# Mutations in an antibody Fv designed against RsfS

The target was the bacterial ribosomal silencing factor RsfS.

Target sequence: MTLDELTHLAAEAIDDLKGRDLRQLEVADLTSVTDRMLLVTGTSNRHVKSIANAVIMASKQSGRRPLGIEGLDQAEWVLVDLGDVVVHVMTAQSRAFYQLEKLWSAPGEGDISEPEAGSEDLGAGS

Starting Fv, with heavy (HC) and light (LC) chains each numbered sequentially: VH: QVQLQQSGPELEKPGASVKISCKASGYTGNIQLINWVKQSHGKSLEWIGLISISRAGPSYNQKFRGKATLTVDKSSSTAYMDLLSLTSEDSAVYFCARFGLVPLFGDYWGSGTPVTVSS VL: DIELTQSPAIMSASPGEKVTMTCSASSSINFIHWYQQKSGTSPKRWIYDTSKLESGVPGRFSGSGSGNSYSLTISSVEAEDDATYYCQQGVQFPPTFGSGTKVEIK

Backbone model:
Amino acid sequence: MTLDELTHLAAEAIDDLKGRDLRQLEVADLTSVTDRMLLVTGTSNRHVKSIANAVIMASKQSGRRPLGIEGLDQAEWVLVDLGDVVVHVMTAQSRAFYQLEKLWSAPGEGDISEPEAGSEDLGAGS
Amino acid sequence: QVQLQQSGPELEKPGASVKISCKASGYTGNIQLINWVKQSHGKSLEWIGLISISRAGPSYNQKFRGKATLTVDKSSSTAYMDLLSLTSEDSAVYFCARFGLVPLFGDYWGSGTPVTVSS
Amino acid sequence: DIELTQSPAIMSASPGEKVTMTCSASSSINFIHWYQQKSGTSPKRWIYDTSKLESGVPGRFSGSGSGNSYSLTISSVEAEDDATYYCQQGVQFPPTFGSGTKVEIK
């Protein structure tokens, strides 16, 4: 499965559950942890959990088990590791607080679909 | 309970290399990030890098590129750090630590591996 | 890299005193973490996301701040608070630590 196909699979699952403010960050040139990150907002903890579960199920149905899942129980910030794509599903409050786009964006933050992203450091988690 | 077991103290000569280990156990989650941190005697902490046990893709602080190499053995859930071309400035305590990708999941540190480089 | 400058480097306090230490960031950041380290032990995250106490941290500890300036306060120090406290940012790569504030309890 290509990077674009994996991204599309995750993005479709997100869209089906009406995830908000989906943003795609290209991180391959800055880190070897993953190639692409998807950030999306859920309107509640339950909505975050539903979006994350939809991404997980879509990956499994395509024959690609997630490499890791973190944060699903509390669902303030759920990470789904699909390997070449990492999906962050967050409440609006968590997303505004952590500002992962600053960490993973190249100089000049913005709403981007293809531009290069920041570092791979997961410092928001530390 | 999450536990990080580090290898014991090392005494080395300048120019040598050393490999220290950090064995992870007790994880209930699927993503396991191991950070490495240097603490020189009586001084601050410096982040060296991280590696995912599941992906084996390391990320480095640029300051430590060429000095440290991070690897993992998935079958034993063990992360390794190789320190190359040792000098007296590499004498420190080296910690492995697991920070969740989400800060709400806890904070776990190994006990540290002292490395002493003396001529 | 974001440089974190802690002040003071060392302070003494008697039991019951209020102490405050600061952490200044070279660039504006969203939040900071604080670690406690006792001599001969590993650091422990003590306060996360600026103001949230880790489980088991006594209520006499508090954290505050925003942008470039953050602080840790102990409202009434106790003998067990004798330690070095480090601030840490993970907002921008690479994560960095402050130089530490050593608190000595008389």

Every structure and binding outcome described here was computed, and none was measured.

## HC R98Y

Adding HC R98Y to the binder was predicted to weaken binding. HC R98 had formed a salt bridge with target E70, and the mutant could not be placed reliably. Tyrosine has no positive charge to offer a glutamate, which probably explained the loss.

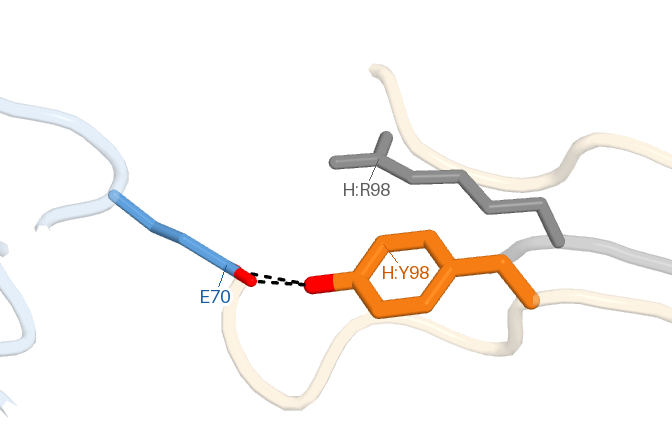
HC R98Y beside target E70, with the old side chain gray, the new one orange and the target blue. Only one of the repeated predictions is pictured each time, with dashes for its possible hydrogen bonds; the text goes by what most predictions agree on, which may be fewer bonds.

## HC L104I and LC F31L

The mutant carrying HC L104I and LC F31L was expected to bind far less tightly than the starting design. LC F31 had rested against target F97 and Y98, whereas HC L104 had no stable contact. No dependable complex emerged. Loss of aromatic packing was a plausible cause, although neither mutation was tested alone.

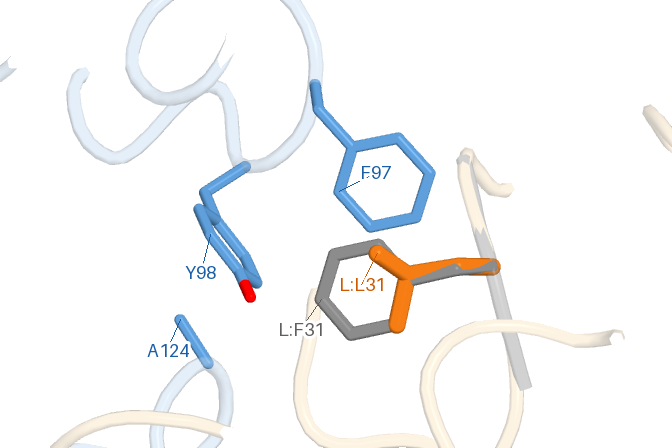
LC F31L, overlaid on the earlier pose, near target F97 and Y98.

## HC I31T and LC H33S

Under HC I31T and LC H33S, the modelled interface became much weaker. HC I31 had packed against target L79 and D81, while LC H33 had no consistent partner. The mutant's placement was uncertain. Threonine may have been too small and polar beside target L79, or serine may have unsettled the binder's loops.

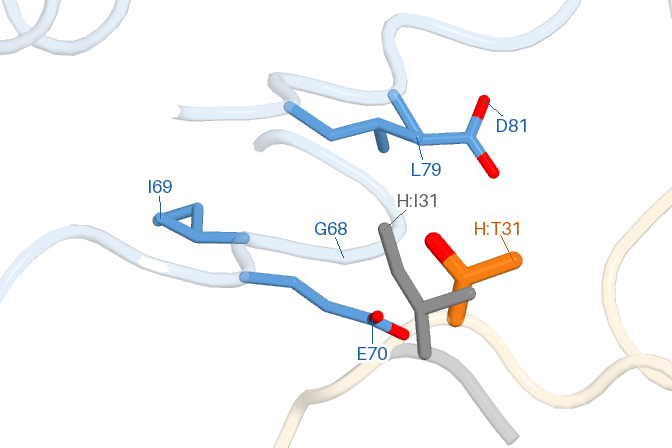
HC I31T with target E70, L79 and D81.

## LC N30T and LC V91H

Introducing LC N30T and LC V91H was predicted to weaken binding greatly. LC N30 had hydrogen-bonded to target Q99 and the backbone of F97, and LC V91 had only grazed target L103. Threonine may have missed the amide's bonds, or histidine may have crowded the interface, but no reliable structure was available to decide.

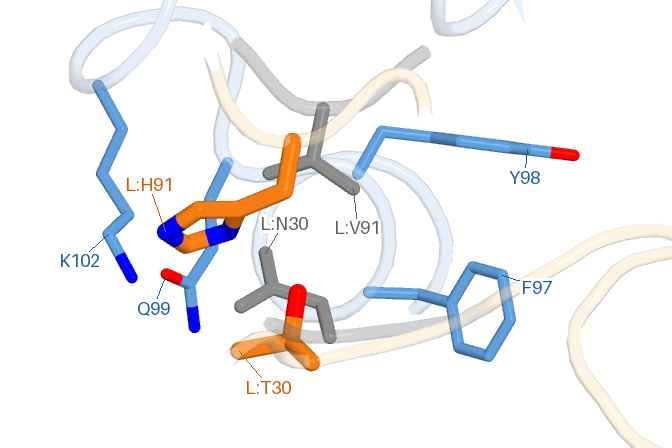
LC N30T and LC V91H, overlaid on the earlier pose, with target F97, Y98, Q99 and K102.

## LC G90A

Taken alone, LC G90A gave a mutant expected to bind about as tightly as the starting design, and it was not kept. A marginal contact with target L103 disappeared and the binder shifted. HC R55 exchanged its salt bridge with target D81 for bridges with D35 and D84, so gains and losses may have balanced.

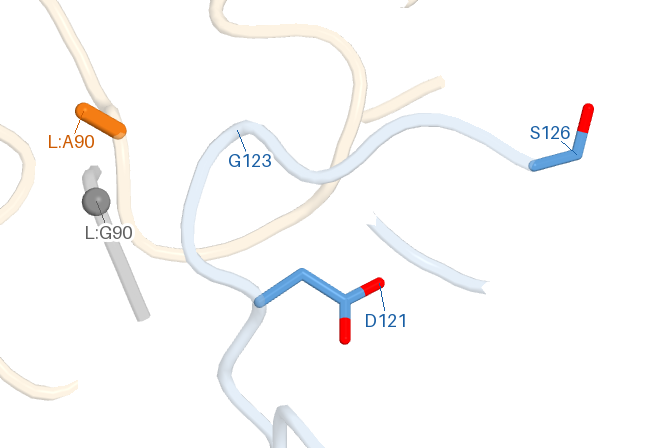
LC G90A with target D121, G123 and S126.

## HC L104G

Under HC L104G, the predicted interface became far weaker. HC L104 had made no lasting target contact and the mutant had no well-defined placement, so contacts did not explain the result. Glycine may have loosened CDR-H3, the third heavy-chain binding loop.

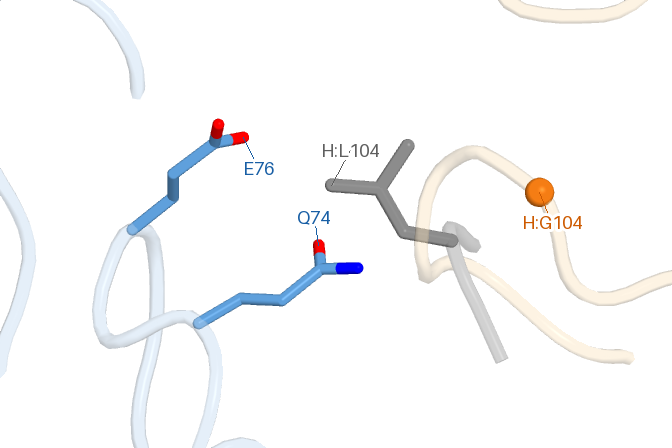
HC L104G, overlaid on the earlier pose, with target Q74 and E76.

## HC V102R

Adding HC V102R was predicted to tighten binding, and this mutant became the best design so far. Valine had packed only against target W77. Arginine lay along target E70, W77 and L79 and hydrogen-bonded to the backbones of E70 and W77. Its long aliphatic stem and polar tip apparently suited a hydrophobic patch bordered by accessible backbone. Elsewhere, HC L101 gained packing against target V33 and V86, as did LC F93 against target L103.

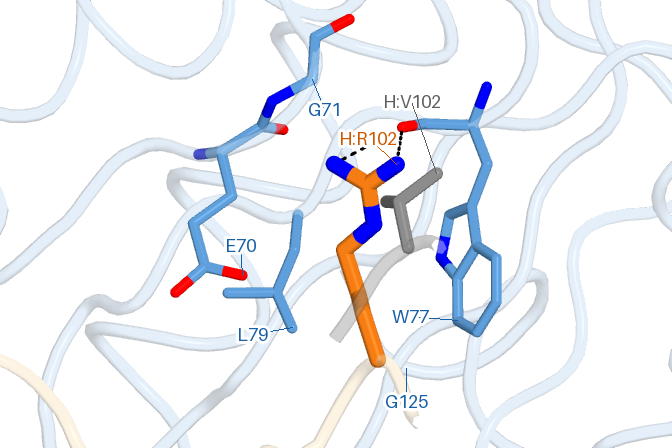
HC V102R with target E70, G71, W77 and L79.

## HC S52H and HC R55Y

The mutant with HC S52H and HC R55Y was expected to bind about as tightly as the best design so far, and was set aside. Histidine replaced a faint contact with target S32 by a hydrogen bond to D81. HC R55, by then salt-bridged to target D35 and D84, gave way to a tyrosine that hydrogen-bonded to both and still packed against V33. The new polar contacts may have offset the lost charge.

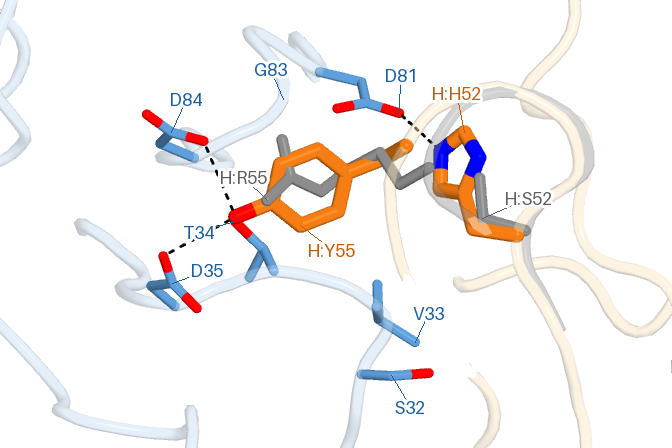
HC R55Y and HC S52H, with the old binder overlaid on the new pose, near target V33, D35, D81 and D84.

## HC R102S

Under HC R102S, the computed interface became weaker, so arginine stayed. The mutant could not be positioned with confidence. Serine was presumably too short to span target E70, W77 and L79 or reach their backbone, suggesting that polarity alone was insufficient here.

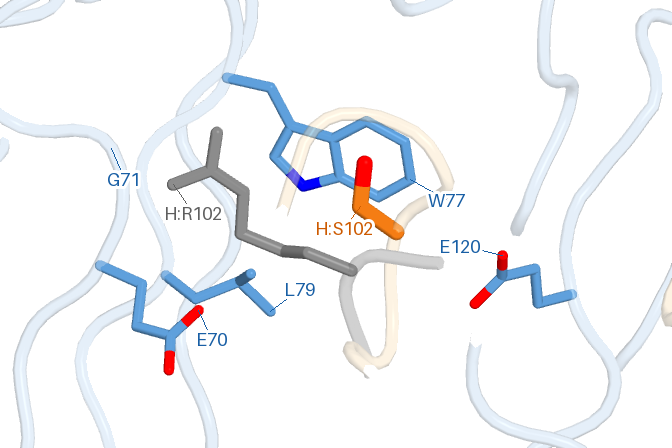
HC R102S with target E70, W77 and L79.

## HC R55L and LC F31L

Adding HC R55L and LC F31L was predicted to make binding much weaker, and no trustworthy arrangement resulted. Leucine could supply neither the salt bridges of HC R55 to target D35 and D84 nor the ring that LC F31 had set against target F97 and Y98. Both mutants containing LC F31L had now fared very poorly, which cast suspicion on it without isolating it.

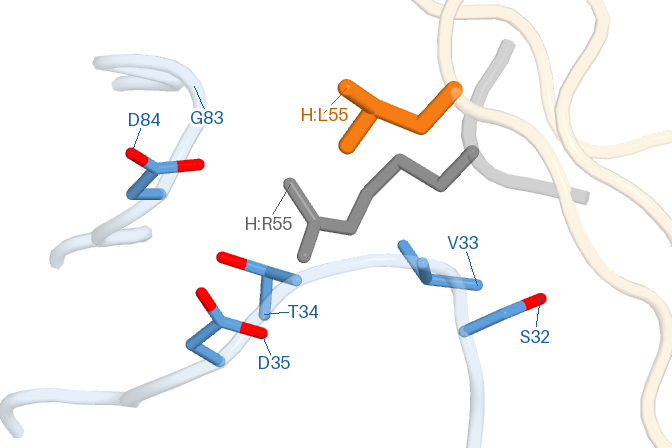
HC R55L with target S32, V33, D35 and D84.

## HC N30T and LC Q92F

The mutant combining HC N30T and LC Q92F was expected to bind more tightly than the best design so far, and both mutations were carried forward. Each original residue had merely brushed the target. HC T30 now packed against target E70, and LC F92 against target K102, whose methylene chain can support an aromatic ring. Either gain might have outweighed the contacts that HC L101 lost with target V33 and V86.

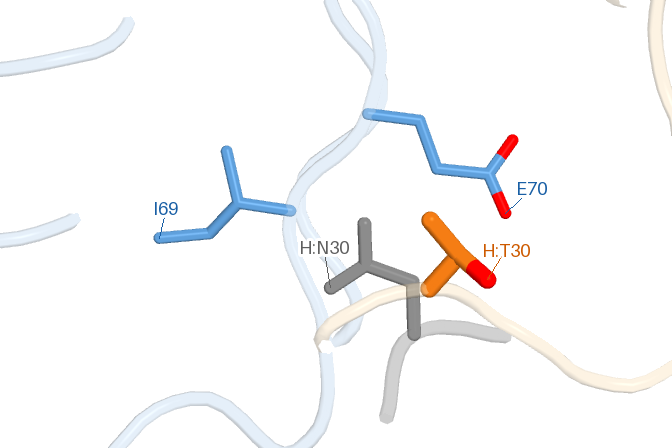
HC N30T, with the old binder overlaid on the new pose, beside target I69 and E70.

## HC S59K

Under HC S59K, the modelled interface became weaker, and serine was retained. HC S59 had packed against and hydrogen-bonded to target T31. Lysine instead reached target L30 and the backbone of D29, while the binder shifted and lost contacts with target G83 and L103. A short side chain seemed to fit better.

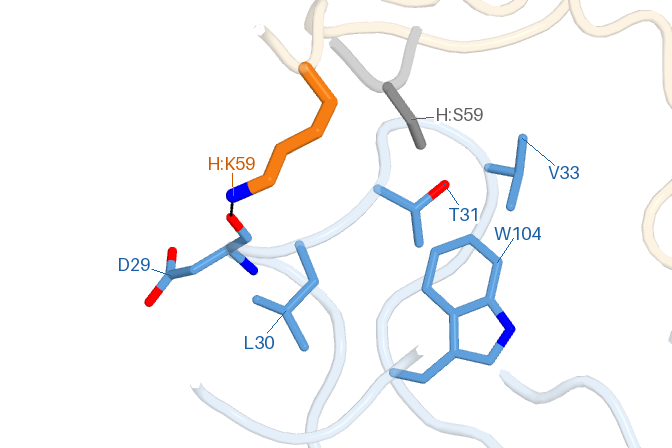
HC S59K with target D29, L30 and T31.

## HC S59N and HC L101F

Introducing HC S59N and HC L101F was predicted to weaken binding, and the pair was dropped. Asparagine still touched target T31 but lacked serine's hydrogen bond. Phenylalanine kept leucine's contact with target W104 and traded L79 for V33 and W77. The missing bond echoed the lysine mutant and was a plausible, unproven cause.

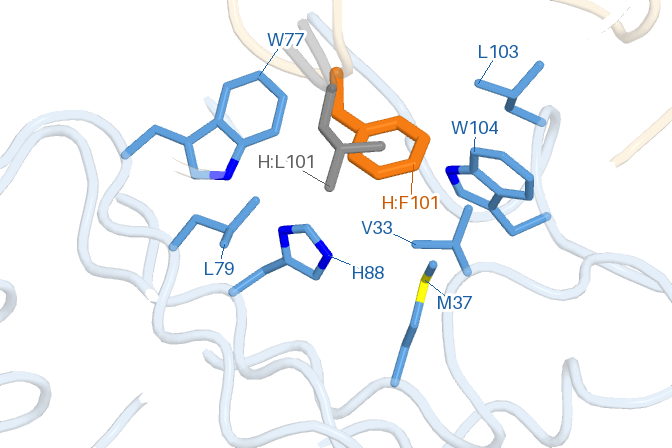
HC L101F with target V33, W77, L79 and W104.

## HC I31L and HC L101F

The mutant with HC I31L and HC L101F was expected to bind more tightly than the best design so far, which it replaced. The mutated residues' own contacts did not explain this. HC L31 only skimmed the surface where isoleucine had engaged target E70, L79 and D81, and HC F101 kept target W104 but lost L79. The binder shifted, however, and HC T30 gained hydrogen bonds to target E70 and D81, so the benefit may have been indirect. Neither mutation could be credited alone.

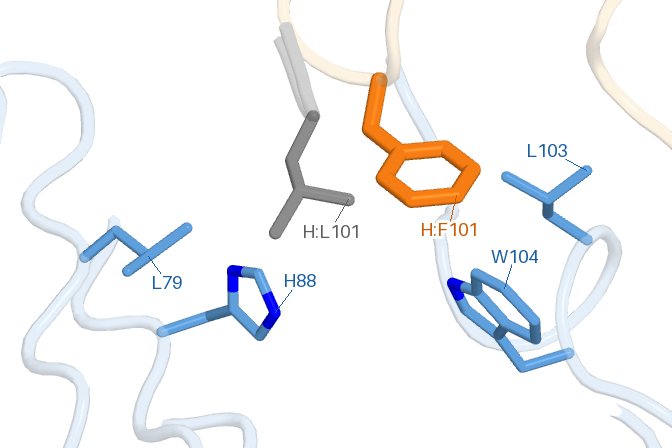
HC L101F with target L79, H88, L103 and W104.

## LC N30T and LC D49L

Under LC N30T and LC D49L, the predicted interface became far weaker, and neither was kept. LC N30 had hydrogen-bonded to target Q99 and K102, while LC D49 had packed against target F97 and Y98 and hydrogen-bonded to Y98. The mutant's orientation was unresolved. Leucine's side chain cannot form that bond, although LC N30T, present in an earlier large loss, may also have contributed.

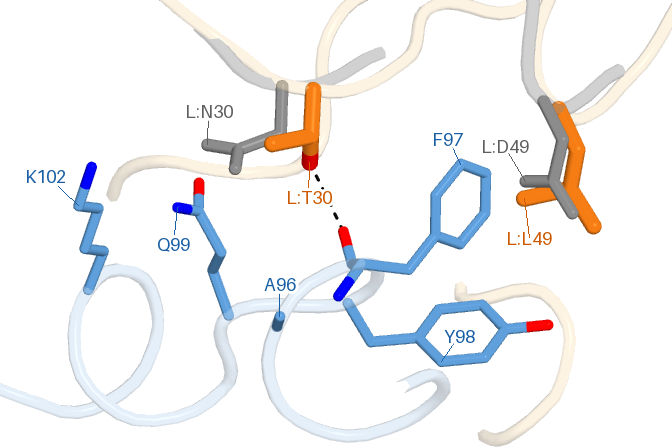
LC N30T and LC D49L with target F97, Y98, Q99 and K102.

## HC F105V

Adding HC F105V was predicted to leave binding essentially unchanged, and phenylalanine stayed. Both side chains made only glancing contact with target E70, suggesting that the ring contributed little in this design.

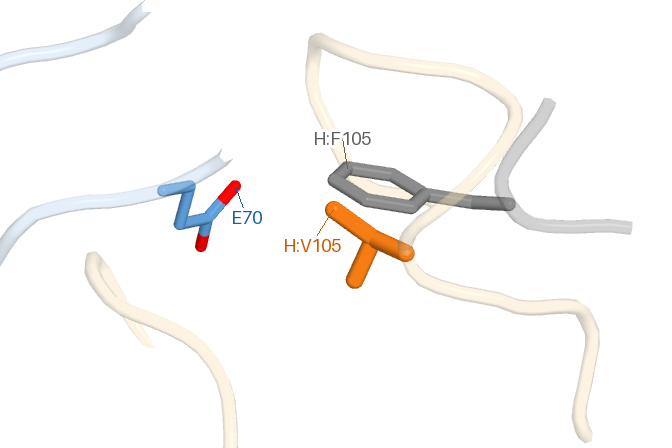
HC F105V beside target E70.

## HC P58T

Taken alone, HC P58T gave a mutant expected to bind more tightly than the best design so far, and it was adopted. Threonine preserved proline's backbone-to-backbone hydrogen bond with target S32 and made further bonds from its own backbone to target T31 and S32. Removing the proline ring frees an amide NH and relaxes the chain, which probably allowed closer pairing. The binder shifted, and HC R102 and LC F93 gained packing against target E70 and L30, respectively.

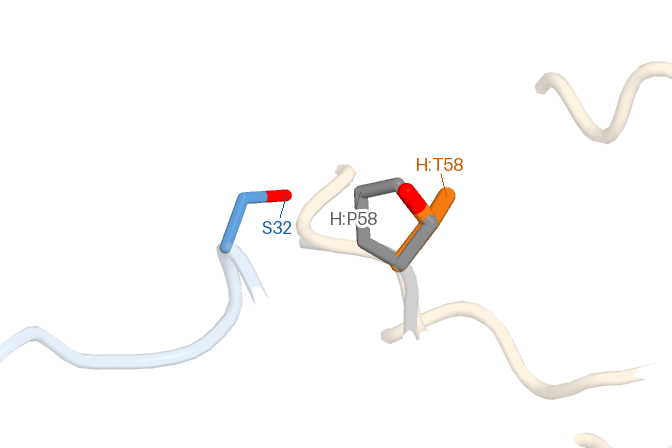
HC P58T beside target S32.

## The combined mutations

The best design overall carried HC N30T, I31L, P58T, L101F and V102R together with LC Q92F. It was predicted to bind far better than the starting Fv, and its interface was modelled with confidence.

Final sequence: VH: QVQLQQSGPELEKPGASVKISCKASGYTGTLQLINWVKQSHGKSLEWIGLISISRAGTSYNQKFRGKATLTVDKSSSTAYMDLLSLTSEDSAVYFCARFGFRPLFGDYWGSGTPVTVSS VL: DIELTQSPAIMSASPGEKVTMTCSASSSINFIHWYQQKSGTSPKRWIYDTSKLESGVPGRFSGSGSGNSYSLTISSVEAEDDATYYCQQGVFFPPTFGSGTKVEIK

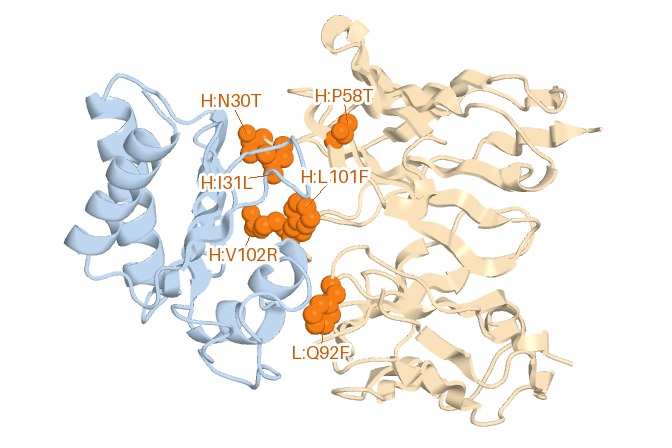
The final complex, with the target pale blue, the binder pale orange and the mutated side chains as orange spheres.

## What the predictions favored

Around target E70, W77 and D81, the predictions favored long, positively charged side chains. The clearest evidence, from single mutations, was for arginine at HC 98 and HC 102. HC R55 paired with target aspartates, although tyrosine was tolerated there alongside HC H52. Along target T31 and S32, small hydroxyl-bearing residues did best, with HC T58 bonding through its backbone and HC S59 holding T31.

The target surface from F97 to W104 was met largely by rings, namely HC F101 and P103 and LC F31, F92 and F93, with hydrogen bonds from LC N30 and D49. The gains involving HC T30, L31 and F101 and LC F92 came only from paired mutations.

The predictions argued against tyrosine at HC 98, serine at HC 102, longer side chains at HC 59 and glycine at HC 104, where leucine seemed to matter despite lacking a stable target contact. Less conclusively, they also disfavored replacing LC N30, F31 or D49, the polar and aromatic group facing target F97, Y98 and Q99.